Reading an antibody interface on a Paenibacillus thioesterase

A glutamate stood out at this site, a charged residue on a strand beside a patch of nonpolar side chains. The target was a thioesterase family protein from Paenibacillus, possibly a single domain of it, and the binder was an antibody Fv. All structures and binding effects here were computed rather than measured, and may be mistaken.

Target sequence: MMESTWEFKVRFGETDMAGIVYYPNFYQWMDSSTHEMLRQTSYPTTILSSIKKGFPLVEAQCKFYHSLRFDDEVQVISKVKDVKNKVVVIEHRFIKKEDQQVVAEGQETRVWVSFAEGNLKAEAIPDDLRQVFMK

Starting binder: VH: EVQLVESGGGLVQPGRSLRLSCAASGFDFEVYAMHWVRQAPGKGLEWVSGISVLSDSIDYADSVKGRFTISRDNAKNSLYLQMNSLRAEDTALYYCAKRSFVEGGLPGPLDYWGQGTLVTVSS VL: DIQMTQSPSSLSASVGDRVTITCRASQSVGVFVNWFQHKPGKAPKLLIYGASNLQSGVPSRFSGSGSGTDFTLTISSLQPEDFATYYCQQNLELVRATFGQGTKLEIK

Backbone model:
């Protein structure tokens, strides 16, 4: 199954009044990590609209184990967990680089869609993309 | 056109069971998360239960946990709510609702709702 | 679990008035709050998603604002068809959809 790594540093604005990262930021980080994964395929997010396709997120969830703070360096390891006919499940592991602690684990479900007839329609993941996800 | 049609409501005595159905058409039901929301007479909207696209994440309001079971059959484009051990406080209009796709990395809103099916629990 | 508390429980207003309804979450939900309008005998109608985004087909007199724990729905110039019950709803969780208790808007 395809795997990718993305790294970032926690910004001050991503923390609450207690100096701790709050839940919605993990969801934005999962989304960013998935787009970085797609850059390694023939279907980077930047070209999808030009071929009248999309890969919208239909579900996301995240389980939090430990806090993150301003200026923490985080590695996100993203892995394809399952490939169905029209949907892919991607899991994410958030690791604080300082001590290699897993601070959160998340999951995204994305659906392959077409806009070709002016309507959004779910359809099968292209065979070449499927093969990359499954390698 | 998107349609959600609830059925299976009715009058039932306390302690009995009822199964609600929601028939979906006009969209690809299998790729959307689905929810049940209810409104008791004179009360506000109360979320009852939700089920993920793959049925691998399910949750319930505390008031119905252990008594109600949500399920889906993607081949039949149908959502279900099995309601056991019914109580008078379960009397409500029950809505089926669909989530839209995620925007901005988070779950989409409940953008389409059915008309509801009335459940009355009375002796 | 995330609790959503609306204020006020009800209010009376006249056509043309500016109306403000507030919603408070028990913990931060970022911008992930939706607003619904509900009229007797009809299904609830989505007005605002993601705190401030106007749903397609909703008049521009409706607006939303807020982030974190405090959110506001505003109707800039009340119309006769706007008398209804309004609900905020947290949208942070996929398989949960917690609603506020509702705000009934009545003709004065």
């Amino acid at each position: 199954m395809m795997e990718s790594t993305w790294e970032f540093k926690v910004r001050f604005g991503e923390t609450d009044m207690a100096g701790i990262v709050y839940y919605p930021n993990f969801y934005q980080w999962m989304d960013s990590s998935t787009h970085e994964m797609l850059r390694q395929t023939s279907y980077p997010t930047t070209i999808l609209s030009s071929i009248k396709k999309g890969f919208p997120l239909v579900e996301a969830q995240c389980k939090f184990y430990h806090s993150l703070r301003f200026d923490d360096e985080v590695q996100v390891i993203s892995k394809v967990k399952d490939v169905k006919n029209k949907v892919v499940v991607i899991e994410h592991r958030f690791i604080k680089k300082e001590d290699q602690q897993v601070v959160a684990e998340g999951q995204e479900t994305r659906v392959w869609v077409s806009f070709a007839e002016g309507n959004l329609k779910a359809e099968a993941i292209p065979d070449d993309l499927r093969q990359v996800f499954m390698k | 056109e998107v349609q959600l049609v609830e059925s299976g409501g009715g009058l039932v005595q306390p302690g009995r069971s009822l199964r609600l159905s929601c028939a979906a058409s006009g969209f690809d039901f299998e790729v959307y998360a689905m929810h049940w929301v209810r409104q008791a007479p004179g009360k506000g909207l109360e979320w009852v239960s939700g089920i993920s696209v793959l049925s691998d994440s399910i949750d319930y309001a505390d008031s119905v946990k252990g008594r109600f079971t949500i399920s889906r059959d993607n081949a039949k484009n149908s959502l279900y709510l099995q309601m056991n051990s019914l109580r008078a406080e379960d009397t409500a209009l029950y809505y089926c609702a669909k989530r839209s796709f995620v925007e901005g990395g988070l779950p989409g809103p409940l953008d389409y709702w059915g008309q509801g099916t009335l459940v009355t629990v009375s002796s | 679990d995330i609790q959503m508390t609306q204020s006020p429980s009800s209010l009376s207003a006249s056509v043309g008035d500016r109306v403000t309804i507030t919603c408070r979450a028990s913990q931060s939900v970022g911008v992930f709050v939706n607003w619904f309008q509900h009229k007797p005998g009809k299904a609830p109608k989505l007005l605002i998603y993601g705190a401030s985004n106007l749903q397609s087909g909703v008049p521009s007199r409706f607006s939303g604002s807020g982030s974190g724990t405090d959110f506001t729905l505003t109707i800039s110039s009340l119309q006769p068809e706007d008398f209804a019950t309004y609900y905020c709803q947290q949208n942070l969780e996929l398989v949960r959809a917690t609603f506020g208790q509702g705000t009934k808007l009545e003709i004065k």

Numbering is sequential along each chain. Binder residues carry VH or VL, and all others belong to the target.

The glutamate was E59, initially flanked by VH V53 and VL L94. Nearby, VH F101 lay on the nonpolar patch, and VH V102 made a backbone hydrogen bond with L57. VH D28 and VH E30 held A122 and K86, respectively. Each candidate was made from the best design so far, called the baseline, and compared with it.

With VH S57D/V102L, the binder was predicted to grip the target far more loosely than the baseline. In CDR-H2, VH S57 had grazed Q61, while in CDR-H3, VH V102 had nestled against L57. The candidate gave no reliable pose, so its contacts could not be read. Either the added negative charge or leucine's different branching might have been responsible, and both mutations were dropped.

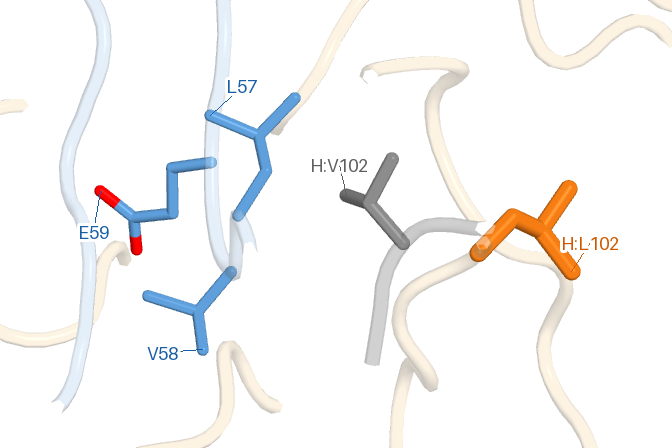
VH V102L beside target L57, V58 and E59, with the old side chain gray, the new one orange and target residues blue. Each close-up shows one of several predicted models, with close polar atoms joined by dashes; the description keeps to bonds found in a majority of the models.

The next mutation was VH F101W, and the predicted result was enhanced binding. At this CDR-H3 position, phenylalanine had touched P56, V58, V111, V113 and L120. Tryptophan kept P56, V58 and V111, and VL V31 gained contact with P24. The mutated residue's shorter reach did not explain the gain, though its broader ring may have covered the nonpolar surface better. This became the baseline.

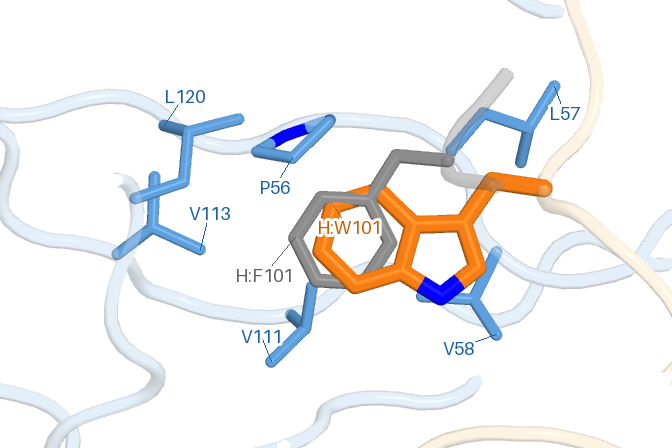
VH F101W among target P56, V58, V111, V113 and L120.

Following VL F32W in CDR-L1, predicted affinity was about unchanged. Phenylalanine had rested against Y27, whereas tryptophan found no lasting partner, and VL V31 lost P24. These contacts with the target's helix apparently counted for little. The baseline was kept.

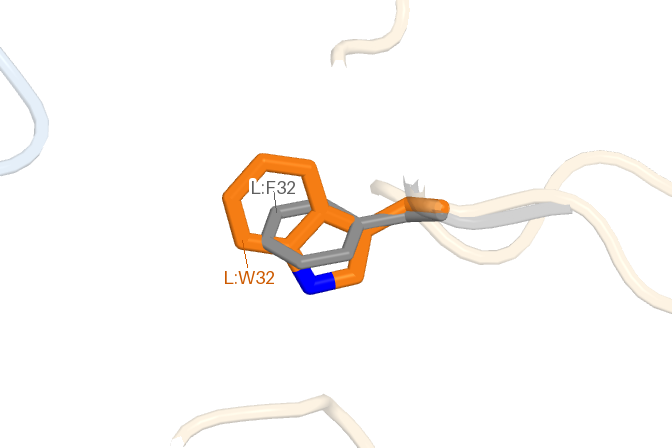
VL F32W, with the old binder laid onto the new pose and no target residue near enough to draw.

Once VH S57K/VL G30A was introduced, the binder was expected to hold the target more tightly. VH S57 had no steady contact in this baseline, while the longer lysine just reached Q61 and Q107. In CDR-L1, alanine turned a glancing contact with Y23 into real packing, plausibly through its added methyl group. Neither could be credited alone, and both were carried forward.

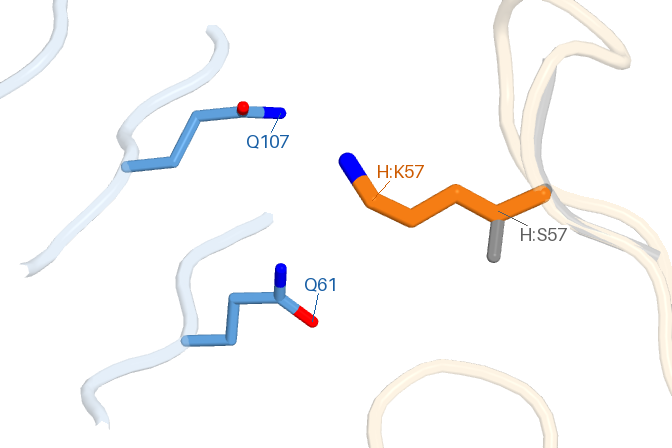
VH S57K near target Q61 and Q107.

The binder was then changed by VH E30D/VL L94Y, with no net effect predicted. In CDR-H1, the shorter aspartate preserved the salt bridge to K86 but lost the packing against it. In CDR-L3, tyrosine extended leucine's contact with E59 along the strand to A60 and Q61. The changes may have offset each other or simply mattered little, and neither was retained.

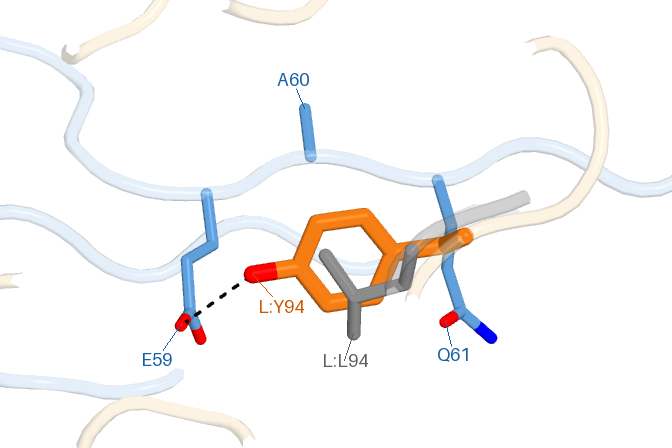
VL L94Y along target E59, A60 and Q61.

After VH W101H, predicted affinity fell sharply. In this baseline, tryptophan spanned P56, V58, V111 and V113, but histidine held only V58. Its smaller, more polar ring probably left the patch poorly covered. Together with the phenylalanine result, this suggested a preference for a large, hydrophobic aromatic, and tryptophan stayed.

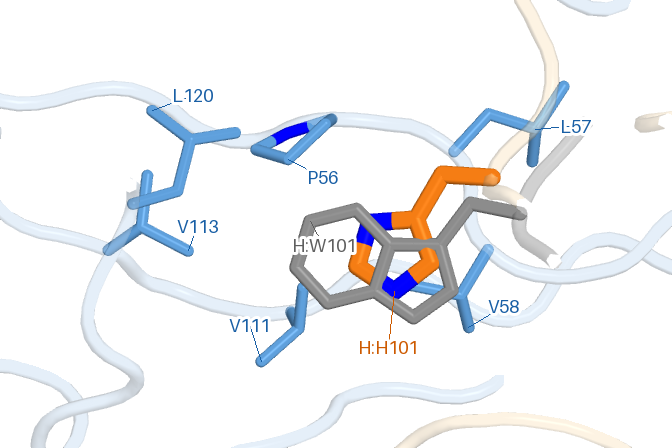
VH W101H against target P56, V58, V111 and V113.

With VL L92Q, the modelled grip was about as tight as the baseline's. This CDR-L3 leucine had touched Y23 in the starting design, but by now neither it nor glutamine had a steady partner. Exchanging a nonpolar side chain for a polar one presumably changed little because the position was hardly engaged. Leucine was kept.

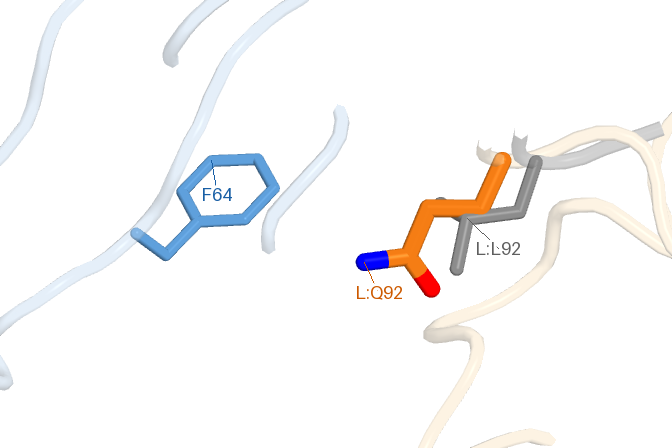
VL L92Q with target F64.

VH G104R came next, and the computed outcome was no net change in binding. The CDR-H3 glycine had brushed Q28, and arginine made no persistent contact. A long, charged side chain seemed to be tolerated without finding anything useful to pair with, so the baseline stood.

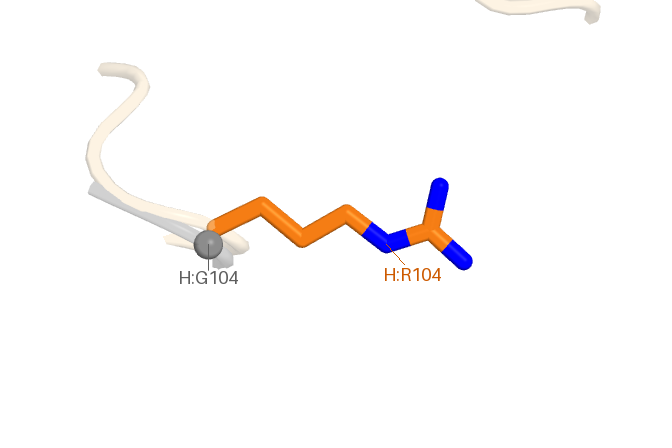
VH G104R, with no target residue close enough to be drawn.

Following VH L54G/G105V, predicted affinity decreased greatly. In CDR-H2, VH L54 had lain against K84 and V87, while glycine only skimmed K84. In CDR-H3, valine lost the faint contact VH G105 had with Y27. The pose shifted: VH D28 left A122 and replaced VH E30 as the salt-bridge partner of K86, and VH V53 settled against V87 and T109. Removing leucine's nonpolar bulk was a plausible cause, but valine could also have strained its loop. Both were discarded.

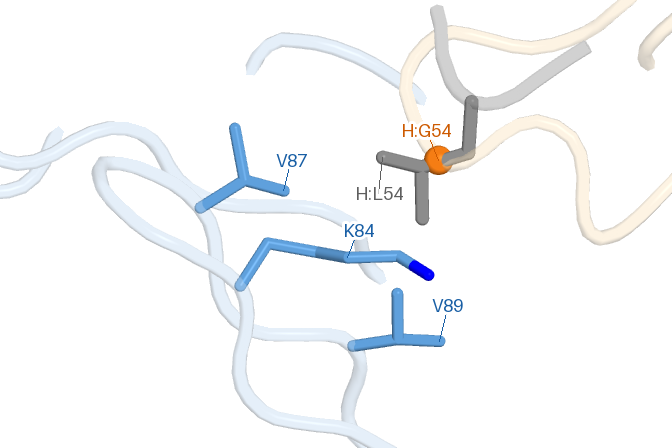
VH L54G near target K84, V87 and V89.

Given VH G105S alone, the binder was expected to hold on about as firmly as before. Where glycine had grazed Y27, serine formed a hydrogen bond to Q28. Such a bond may gain little when it merely replaces bonds to water. Serine was not adopted.

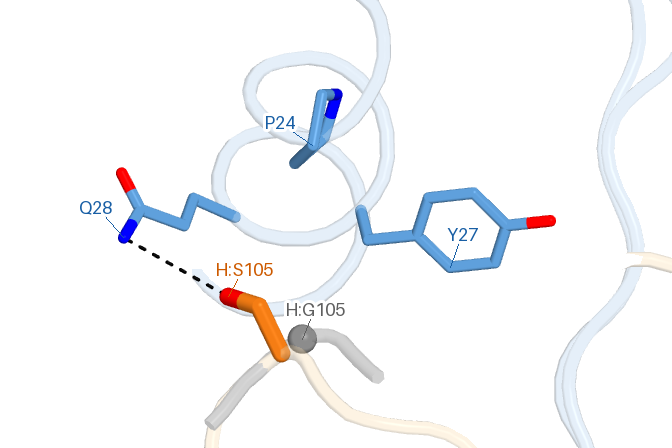
VH G105S beside target P24, Y27 and Q28.

CDR-H1 was then changed by VH D28P/V31P, and the prediction was impaired binding. VH D28 had rested against A122 and hydrogen-bonded to its backbone, whereas proline, whose side chain cannot make that bond, touched L120. VH P31 kept valine's contact with V111 but lost A122. VH W101 also lost V113, although VH G104 gained a backbone hydrogen bond to Q28. Releasing A122 or stiffening the loop could have caused the decline, and the baseline remained.

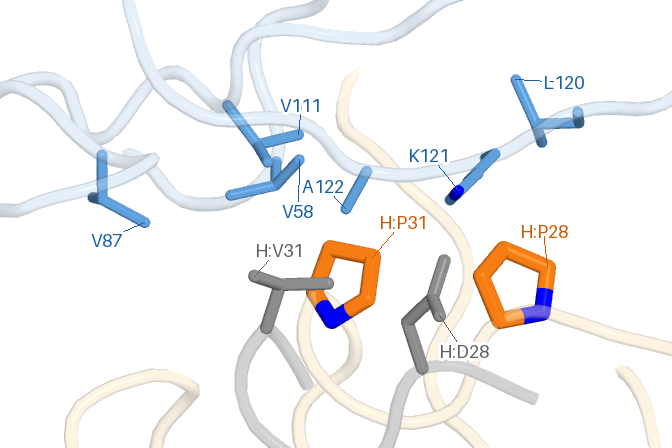
VH D28P/V31P near target V111, L120, K121 and A122.

With VH K57H/V102I, predicted affinity was maintained. Histidine hydrogen-bonded to Q61, which lysine had only brushed. Isoleucine preserved the backbone bond to L57 and added V58 and A60 to valine's contacts with L57 and E59. Like valine, and unlike the leucine tried earlier, isoleucine branches next to the backbone, which may suit pairing with a strand. Neither replacement was tested alone, however, and this pair was set aside.

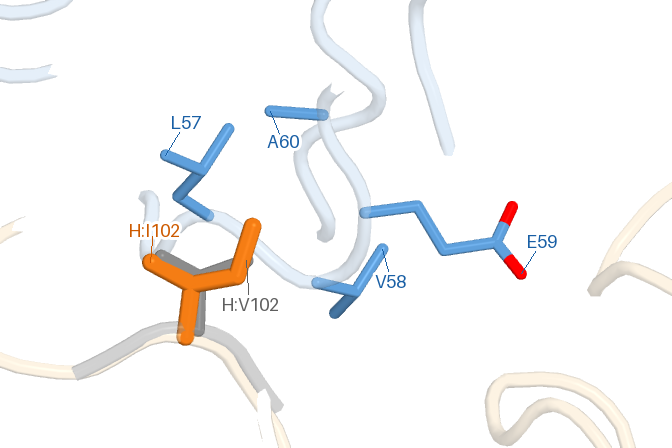
VH V102I along target L57, V58, E59 and A60.

Once VH G105L/VL V31L was made, the modelled grip again matched the baseline's. VH L105 leaned on Q28 in place of glycine's faint contact with Y27, while VL L31 loosened valine's contact with Y22. VH D28 traded A122 for a salt bridge to K86, suggesting that losing A122 could be compensated. Bulk at VH position 105 was evidently tolerable too, so size alone was an unlikely explanation for the earlier valine result. Neither mutation was kept.

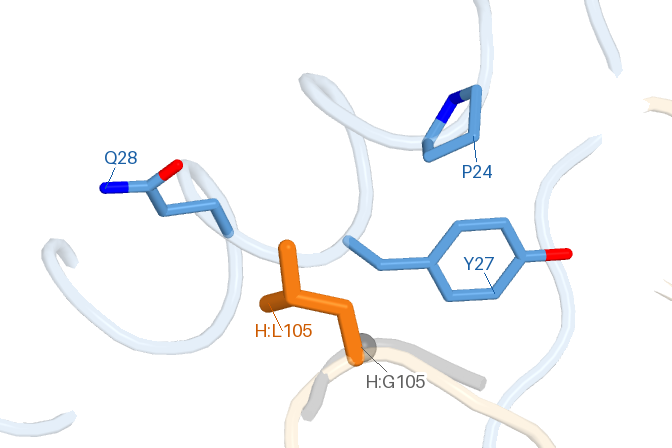
VH G105L beside target P24, Y27 and Q28.

The binder was next changed by VH E30D/A33G in CDR-H1, and enhanced binding was predicted. Aspartate retained both the packing and the salt bridge with K86, and glycine, like alanine, scarcely reached E59. The new contacts arose in CDR-H3, where VH R99 formed a salt bridge with E59 and VH V102 added a backbone hydrogen bond with V58. Removing alanine's methyl group may have made room for this. VH E30D had brought no gain with a different partner, but VH A33G was never isolated, so the credit stayed with the pair. This became the baseline.

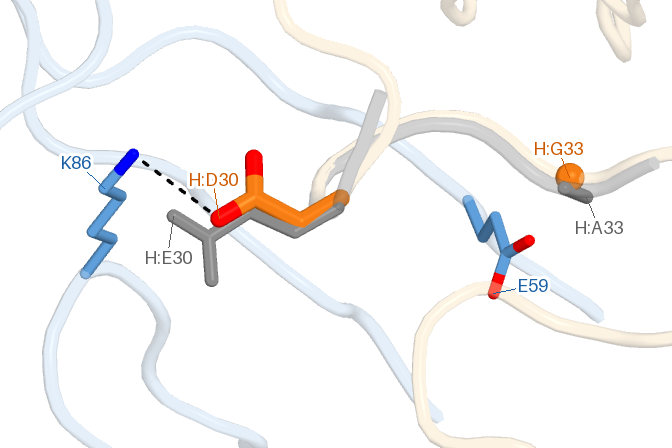
VH E30D/A33G with target E59 and K86.

When VL L92Q was tried on this baseline, predicted affinity held steady. Once again, neither leucine nor glutamine made a lasting contact, consistent with a position at the margin of the interface. Leucine remained.

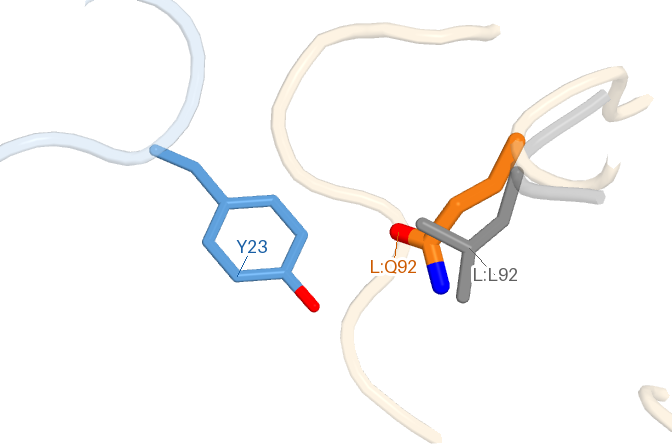
VL L92Q near target Y23.

The best design overall carried VH E30D/A33G/S57K/F101W and VL G30A. It was predicted to bind far better than the starting design, with a confidently modelled interface.

Final binder: VH: EVQLVESGGGLVQPGRSLRLSCAASGFDFDVYGMHWVRQAPGKGLEWVSGISVLSDKIDYADSVKGRFTISRDNAKNSLYLQMNSLRAEDTALYYCAKRSWVEGGLPGPLDYWGQGTLVTVSS VL: DIQMTQSPSSLSASVGDRVTITCRASQSVAVFVNWFQHKPGKAPKLLIYGASNLQSGVPSRFSGSGSGTDFTLTISSLQPEDFATYYCQQNLELVRATFGQGTKLEIK

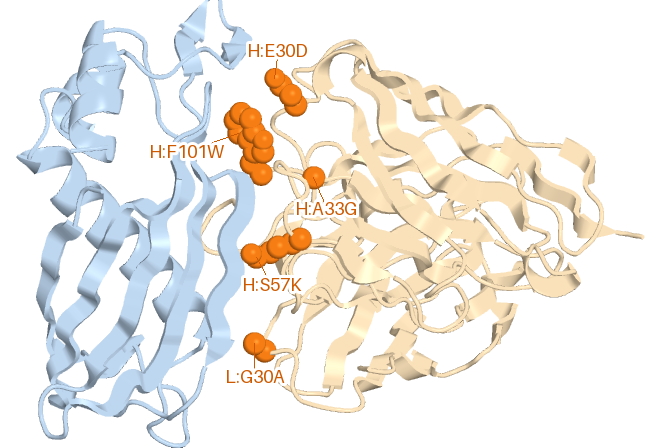
The final complex, with the target pale blue, the binder pale orange and side chains that differ from the start as orange spheres.

The predictions favored an interface carried mainly by VH. The clearest preference was for a large hydrophobic aromatic, best of all tryptophan, at VH 101 over P56, V58, V111 and V113. Beside it, valine at VH 102 paired with the backbone of L57 and V58, and isoleucine appeared acceptable. E59 was met by VH R99 and the backbone of VH V53, with glycine nearby at VH 33.

Around that core, the favored design placed acidic residues at VH 28 and VH 30, facing K121 and K86, with VH D28 also bonding to the backbone of A122. Nonpolar VH V31 covered V111 and A122, and VH L54 covered K84 and V87. VH K57 reached Q61 but sat close to the like-charged K81, so positive charge there was not clearly an advantage.

The predictions argued against a small polar ring at VH 101, and against the combinations VH S57D/V102L, VH L54G/G105V and VH D28P/V31P. They offered little reward for the changes tried at VL 32, VL 92 and VH 104, or for extra contact with Q28 from VH 105.